A tyrosine lay three residues from the end of the target chain, in a short helix and among polar neighbours. The target, a bacterial protein containing a 4-oxalocrotonate tautomerase-like domain, was paired with a 73-residue minibinder, and each set of edits was made on the best binder so far, the current lead. All structures were computed, and every effect on binding was inferred from those models rather than measured.

Target sequence: MPILNVKVSAQRSAEMTQKISTTLLELTARILGKDPKVTAIAIDYVDPQDWVVGGQTLAAQGKNSVYFDIKVTDETNTKAEKAQYIAEAFTAFAELLGNLHEESYIYVQDVRATAYGYGGKTQEYRYQHA

Starting binder sequence: MKYVLTVRKYEPKKNWLKRVEKLLDFLRANGVTFRVRIEKNKAKIFADMDDKVLEKLLDEGWLEEYSVRPENQ

A model of the two together, with the target as the first chain:
Amino acid sequence: MPILNVKVSAQRSAEMTQKISTTLLELTARILGKDPKVTAIAIDYVDPQDWVVGGQTLAAQGKNSVYFDIKVTDETNTKAEKAQYIAEAFTAFAELLGNLHEESYIYVQDVRATAYGYGGKTQEYRYQHA
Amino acid sequence: MKYVLTVRKYEPKKNWLKRVEKLLDFLRANGVTFRVRIEKNKAKIFADMDDKVLEKLLDEGWLEEYSVRPENQ
């Protein structure tokens, strides 16, 4: 099931962690069909002075950004589902962060079932072995 | 052309079968007739379709695994 890696320019807080995780669990379950009980989310808070877009820091631009990557088992989500997920996730981060830089990146990576898993087992083992 | 489409189960059975059903709906919408064999860990769809339909199916990301079906199968 998926691992979600989030970098945001926001100030670290328990409230922001809760808002991001709640939002992403809902989107991931509804759009991609992934079970929230096995969805993992790791969030990094990055100083805007250390984040550069278009040759300028976010601090200098007065903007926020996100870099969000999610790994999903290949062949379990369609092009249309990924497009919807990317669009809705971008909108959600814009609402959560405010003044979101247009060049904020969301990345849905298909991973072969033989090369991805949790609990020490591949997705291929989990679903293709008796 | 005669194809065998393979949809492997890499997700819980309910989600997998729902994905198979959506693929069958796509084939019906494109005028494709087919037979389906559901196995323990994969679904095989035996279909006669225009190569343009196959190209659209692959572009939409429904699956990556297919083969040309022998004429007498």

The first design, E60L, replaced an acid in the binder's second helix with leucine. The starting binder could not be placed reliably on the target, so E60 had no known partner. The variant's predicted hold on the target was weaker. It too lacked a dependable pose, and no contact could account for the loss.

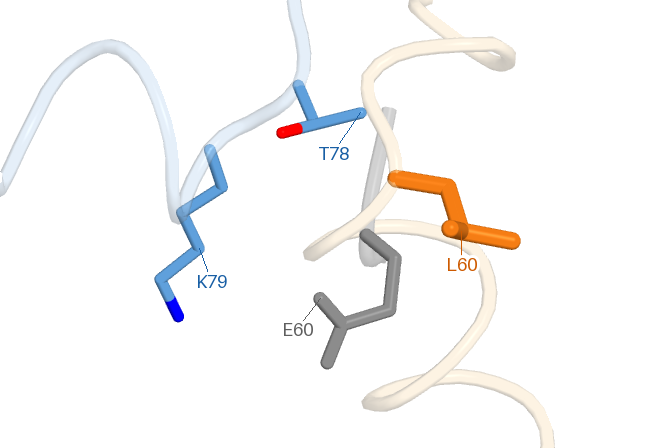
Binder edit E60L beside target T78 and K79, with the old side chain gray, the new one orange and target residues blue. Only one of the repeated predictions is pictured each time, with dashes for its possible hydrogen bonds; the description keeps to bonds found in a majority of the models.

K22R exchanged one positive side chain for another in the binder's first helix, again with no established contact. The edit was predicted to be roughly neutral for binding. The pose stayed uncertain, and the retained charge may explain why little changed.

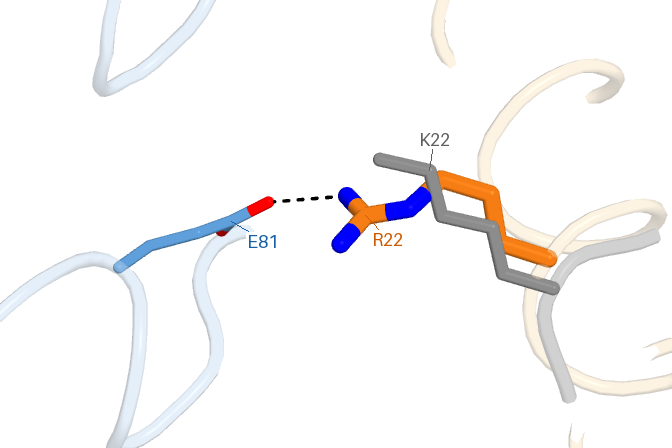
Binder edit K22R with target E81.

R19Q and K40N together removed positive charges from the first helix and a loop, neither with a known partner. The variant behaved in the models as a compromised binder. With its placement unresolved, neither edit could be singled out.

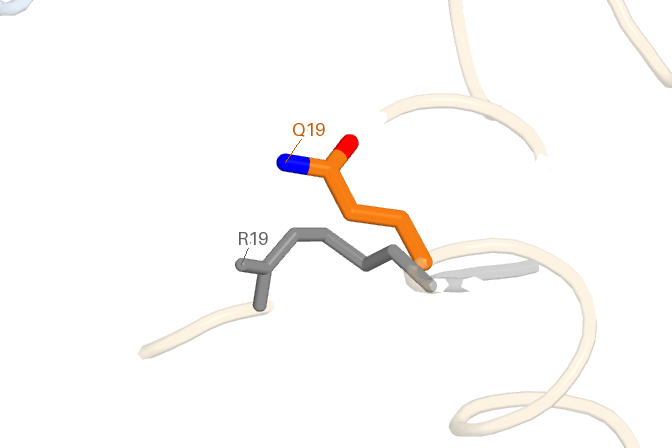
Binder edit R19Q, with the old binder laid onto the new pose and no target residue near enough to draw.

R8S shortened an arginine in the binder's first strand, whose contacts were likewise undefined. It lowered the predicted affinity. Serine lacks the charge and reach of arginine, but there was no trustworthy complex to show whether either mattered.

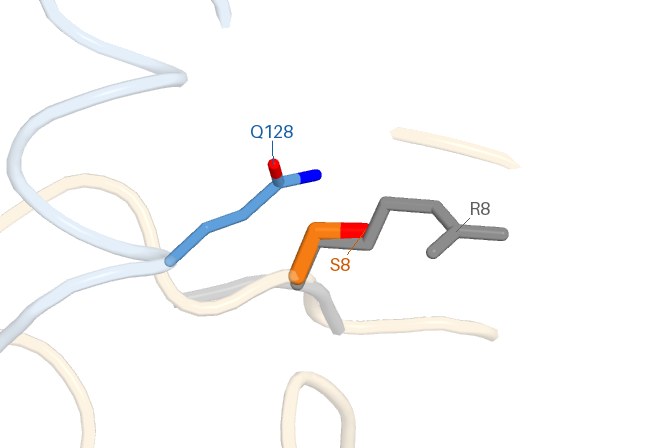
Binder edit R8S with target Q128.

Y10S removed an aromatic ring, as yet without assigned contacts, from the following loop. The variant was expected to bind more weakly than the current lead. Lost packing surface was a plausible cause, although the pose remained in doubt.

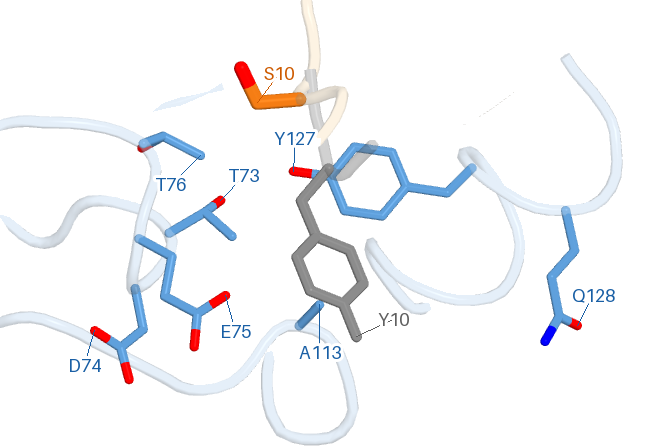
Binder edit Y10S amid target T73, E75, T76, A113 and Y127.

E11D and P12V shortened an acid and replaced a rigid proline in that loop, where no partners could be identified. The modelled interaction suffered. No reliable arrangement emerged to separate the two effects.

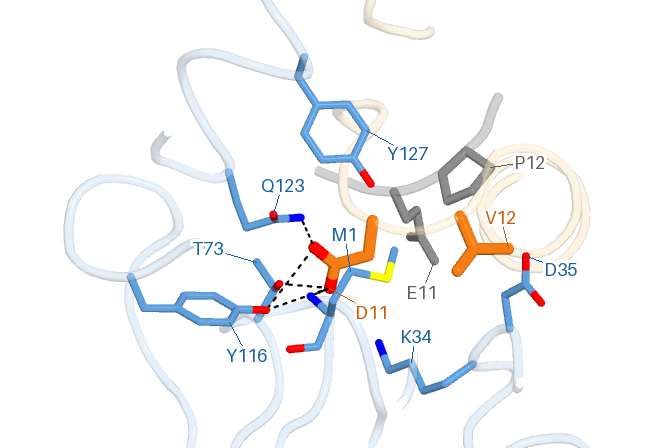
Binder edits E11D and P12V near target M1, K34, D35 and Y127.

E11T substituted a short, neutral side chain for the same glutamate. The computed hold on the target weakened, and the pose was still unsettled. Both replacements of E11 had sacrificed length, which hinted that its reach was useful.

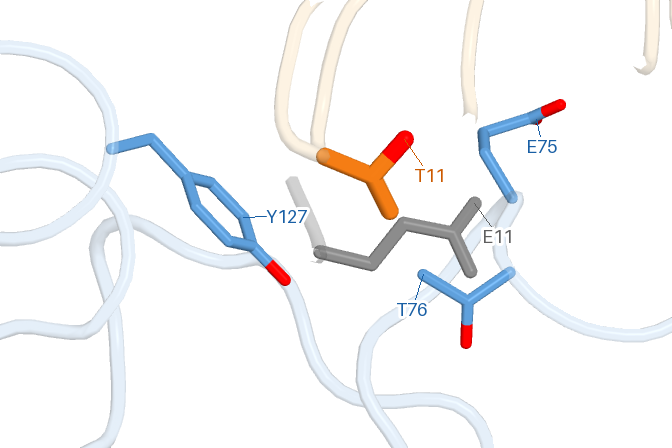
Binder edit E11T with target E75, T76 and Y127.

P12L put leucine in place of the loop proline, whose position on the target was still unknown. This was predicted to be detrimental to binding, and the uncertain complex offered no explanation.

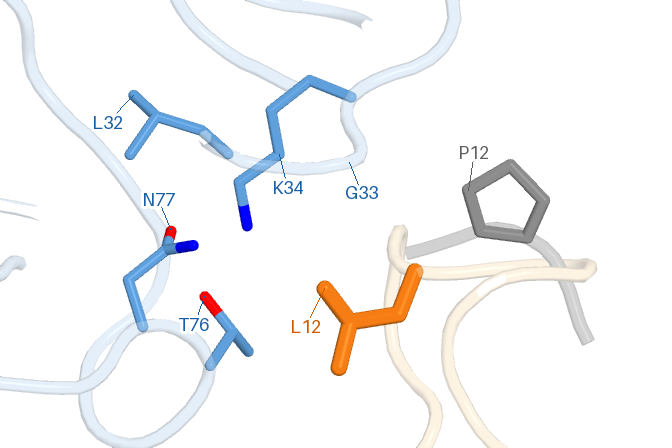
Binder edit P12L near target G33, K34 and T76, with the old binder laid onto the new pose.

K9A trimmed a lysine at the start of the loop, also without a defined partner, to a methyl group. The variant behaved computationally as an improved binder and became the current lead. A credible pose now appeared, with A9 just grazing target Y127. So slight a contact suggested that the gain came from removing the long, charged lysine.

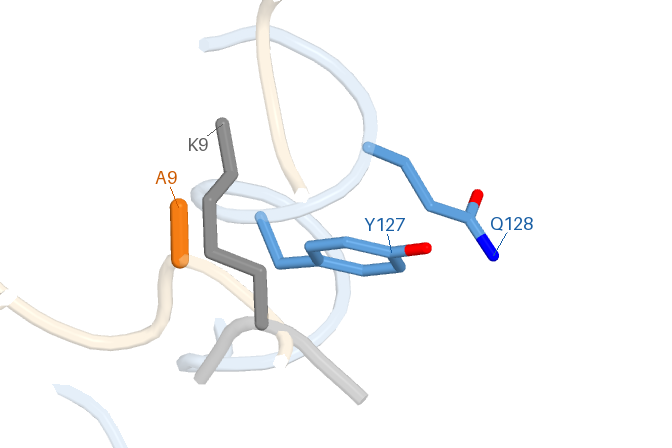
Binder edit K9A with target Y127 and Q128.

E64R reversed a charge in a loop near the binder's C-terminus. E64 had lain close to the like-charged target residues D74 and E75, packing against E75 and sharing a backbone hydrogen bond with it. The edit raised the predicted affinity and was carried forward. R64 kept that bond, packed against both acids and formed a salt bridge with D74, so repulsion had probably given way to attraction. Elsewhere, binder E60 gained contacts with target T78 and A80, while binder Y10 lost a hydrogen bond to target E124 and binder P12 its packing against target M1.

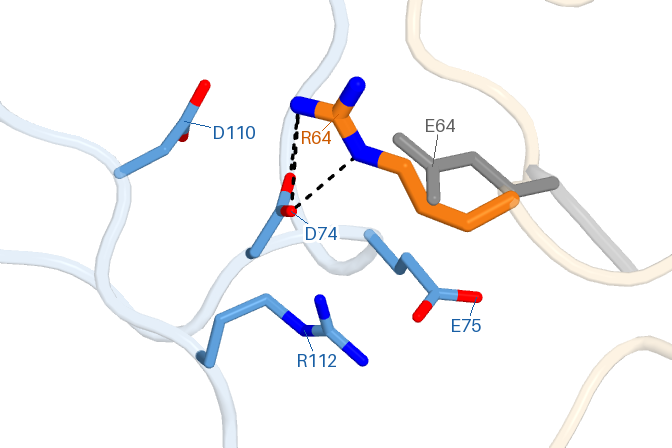
Binder edit E64R with target D74, E75, D110 and R112.

A9L enlarged the binder's new alanine, which in the current lead shared a backbone hydrogen bond with target Q128. The variant was expected to bind more weakly. L9 retained the bond and packed against target Y127, but binder Y10 lost its packing on target T73, and binder R64 its backbone bond to target E75. The branched side chain may have gained local contact by displacing other parts of the interface.

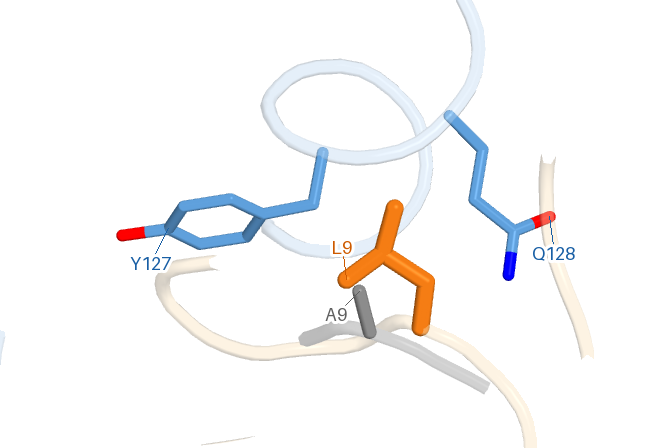
Binder edit A9L with target Y127 and Q128.

K22P introduced proline into the binder's first helix, where the lysine had only brushed target E81. The predicted interaction suffered severely, and the binder could no longer be placed with confidence. Proline cannot donate a helical backbone hydrogen bond, so distortion of the helix was a likely cause, consistent with the earlier tolerance of arginine.

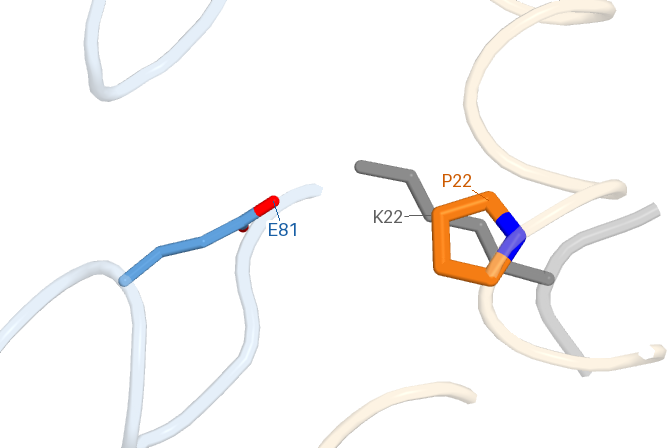
Binder edit K22P with target E81.

R8M and G61W were made together. Binder R8 had packed against and hydrogen-bonded to target Q128, while the loop residue G61 had lightly touched target E75 and N77. The variant's modelled hold was far weaker, and no dependable pose survived. Methionine could not reproduce arginine's polar bonding, and tryptophan may have crowded a loop that needed glycine's flexibility. The earlier R8S result made the first explanation plausible without excluding the second.

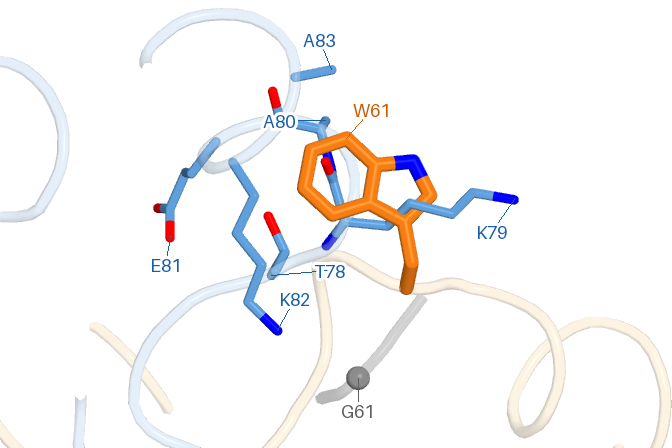
Binder edit G61W near target T78, K79, A80 and E81, with the variant laid onto the earlier design's pose.

The next design combined A9Q with N15L. Binder A9 had its backbone bond to target Q128, and N15, in the first helix, hydrogen-bonded to the backbone of target G33. The pair was predicted to be about neutral, and the current lead stood. Q9 kept the backbone bond and packed against target Y127, whereas L15 scarcely reached G33. Binder R19 lost its hydrogen bond to target T76 and its salt bridge with target E81. Gains and losses may have cancelled, so size alone could not be said to govern position 9.

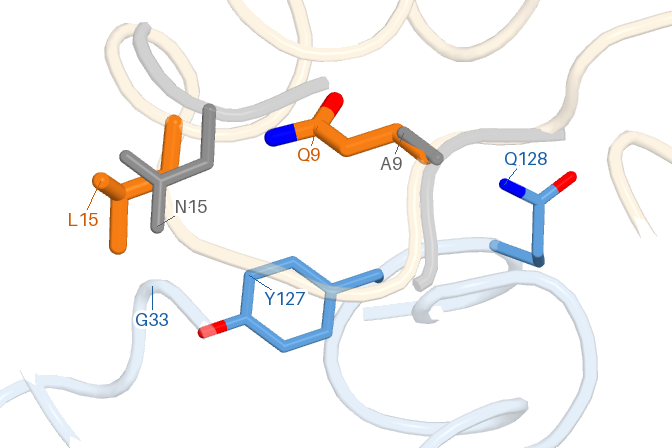
Binder edits A9Q and N15L with target G33, Y127 and Q128.

P12A and N15F replaced the binder proline, then packed against target Y127, and the asparagine bonded to target G33. This variant behaved in the predictions as a greatly improved binder and became the current lead. A12 made only glancing contact with target M1, but F15 lay across target G33, K34 and D35. Binder R64 gained a salt bridge with target D110, despite approaching the positive target K82, and binder Y66 gained a hydrogen bond to target D74. Binder E60 lost its contacts with target T78 and A80. The broad ring may have covered the target loop better than leucine had, and alanine may have relaxed the binder loop, but neither edit was tested alone.

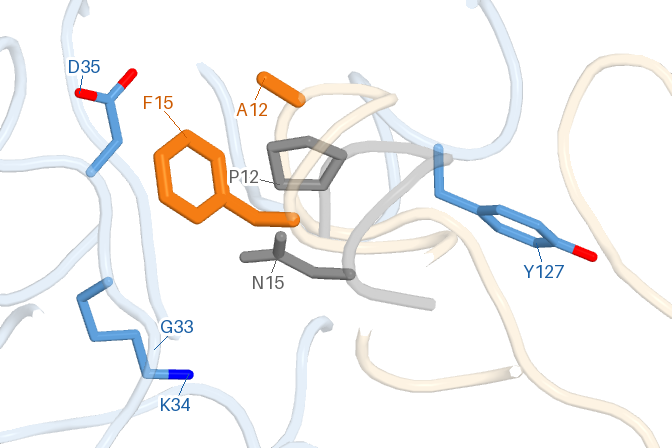
Binder edits N15F and P12A with target G33, K34, D35 and Y127.

L63H and Y66R altered the binder loop on either side of R64. L63 had skimmed target E75, while Y66 hydrogen-bonded to target D74 and R112 and packed against E75 and R112. The edits lowered the predicted affinity and were not retained. H63 remained marginal. R66 formed salt bridges with D74 and E75 but also sat beside the like-charged R112, and binder E11 lost its packing on target T76. Tyrosine probably suited this mixture of charges better, although a contribution from L63H could not be excluded.

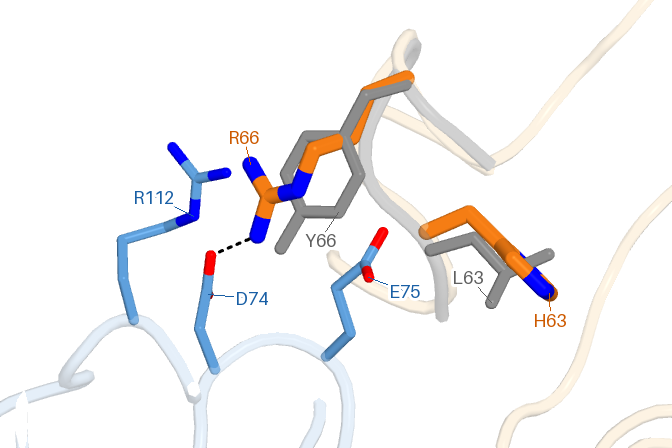
Binder edits Y66R and L63H with target D74, E75 and R112.

The best design overall therefore carried K9A, P12A, N15F and E64R. It was predicted to bind far better than the starting binder, through a confidently modelled interface.

Final binder sequence: MKYVLTVRAYEAKKFWLKRVEKLLDFLRANGVTFRVRIEKNKAKIFADMDDKVLEKLLDEGWLREYSVRPENQ

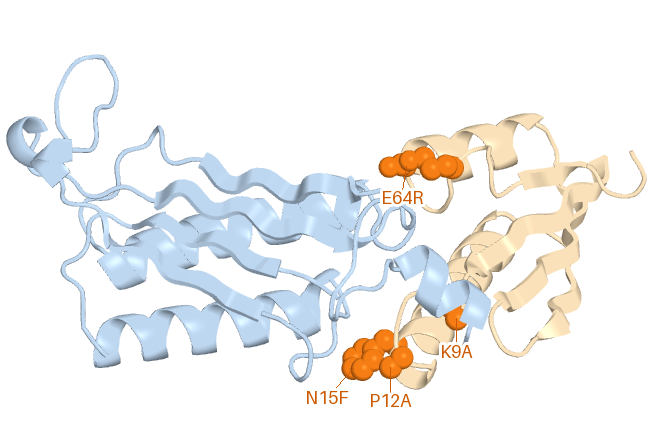
The final complex, with the target pale blue, the binder pale orange and side chains differing from the start as orange spheres.

Taken together, the predictions favored a binder that met the target's acidic residues with well-placed positive charges. In the final model, binder R64 paired with target D74 and D110, binder R8 with target E75, and binder R19 and K22 with target E81. Acids at binder positions 11 and 59 answered target K34 and K79. Aromatic side chains supplied much of the packing: binder Y10 lay among target T73, T76, A113, Q123 and Y127, binder F15 covered the target G33–D35 loop, binder W62 rested on target T78, and binder Y66 bridged target D74 and R112. Alanine was preferred at position 9 and, in combination with F15, at position 12.

The predictions disfavored an acid at binder position 64, lysine or leucine at 9, proline at 22 in the first helix, and shortening of R8, Y10 or E11, although that last evidence came from uncertain poses. Paired edits further cautioned against a bulky residue at binder position 61 and a positive charge at 66, beside target R112.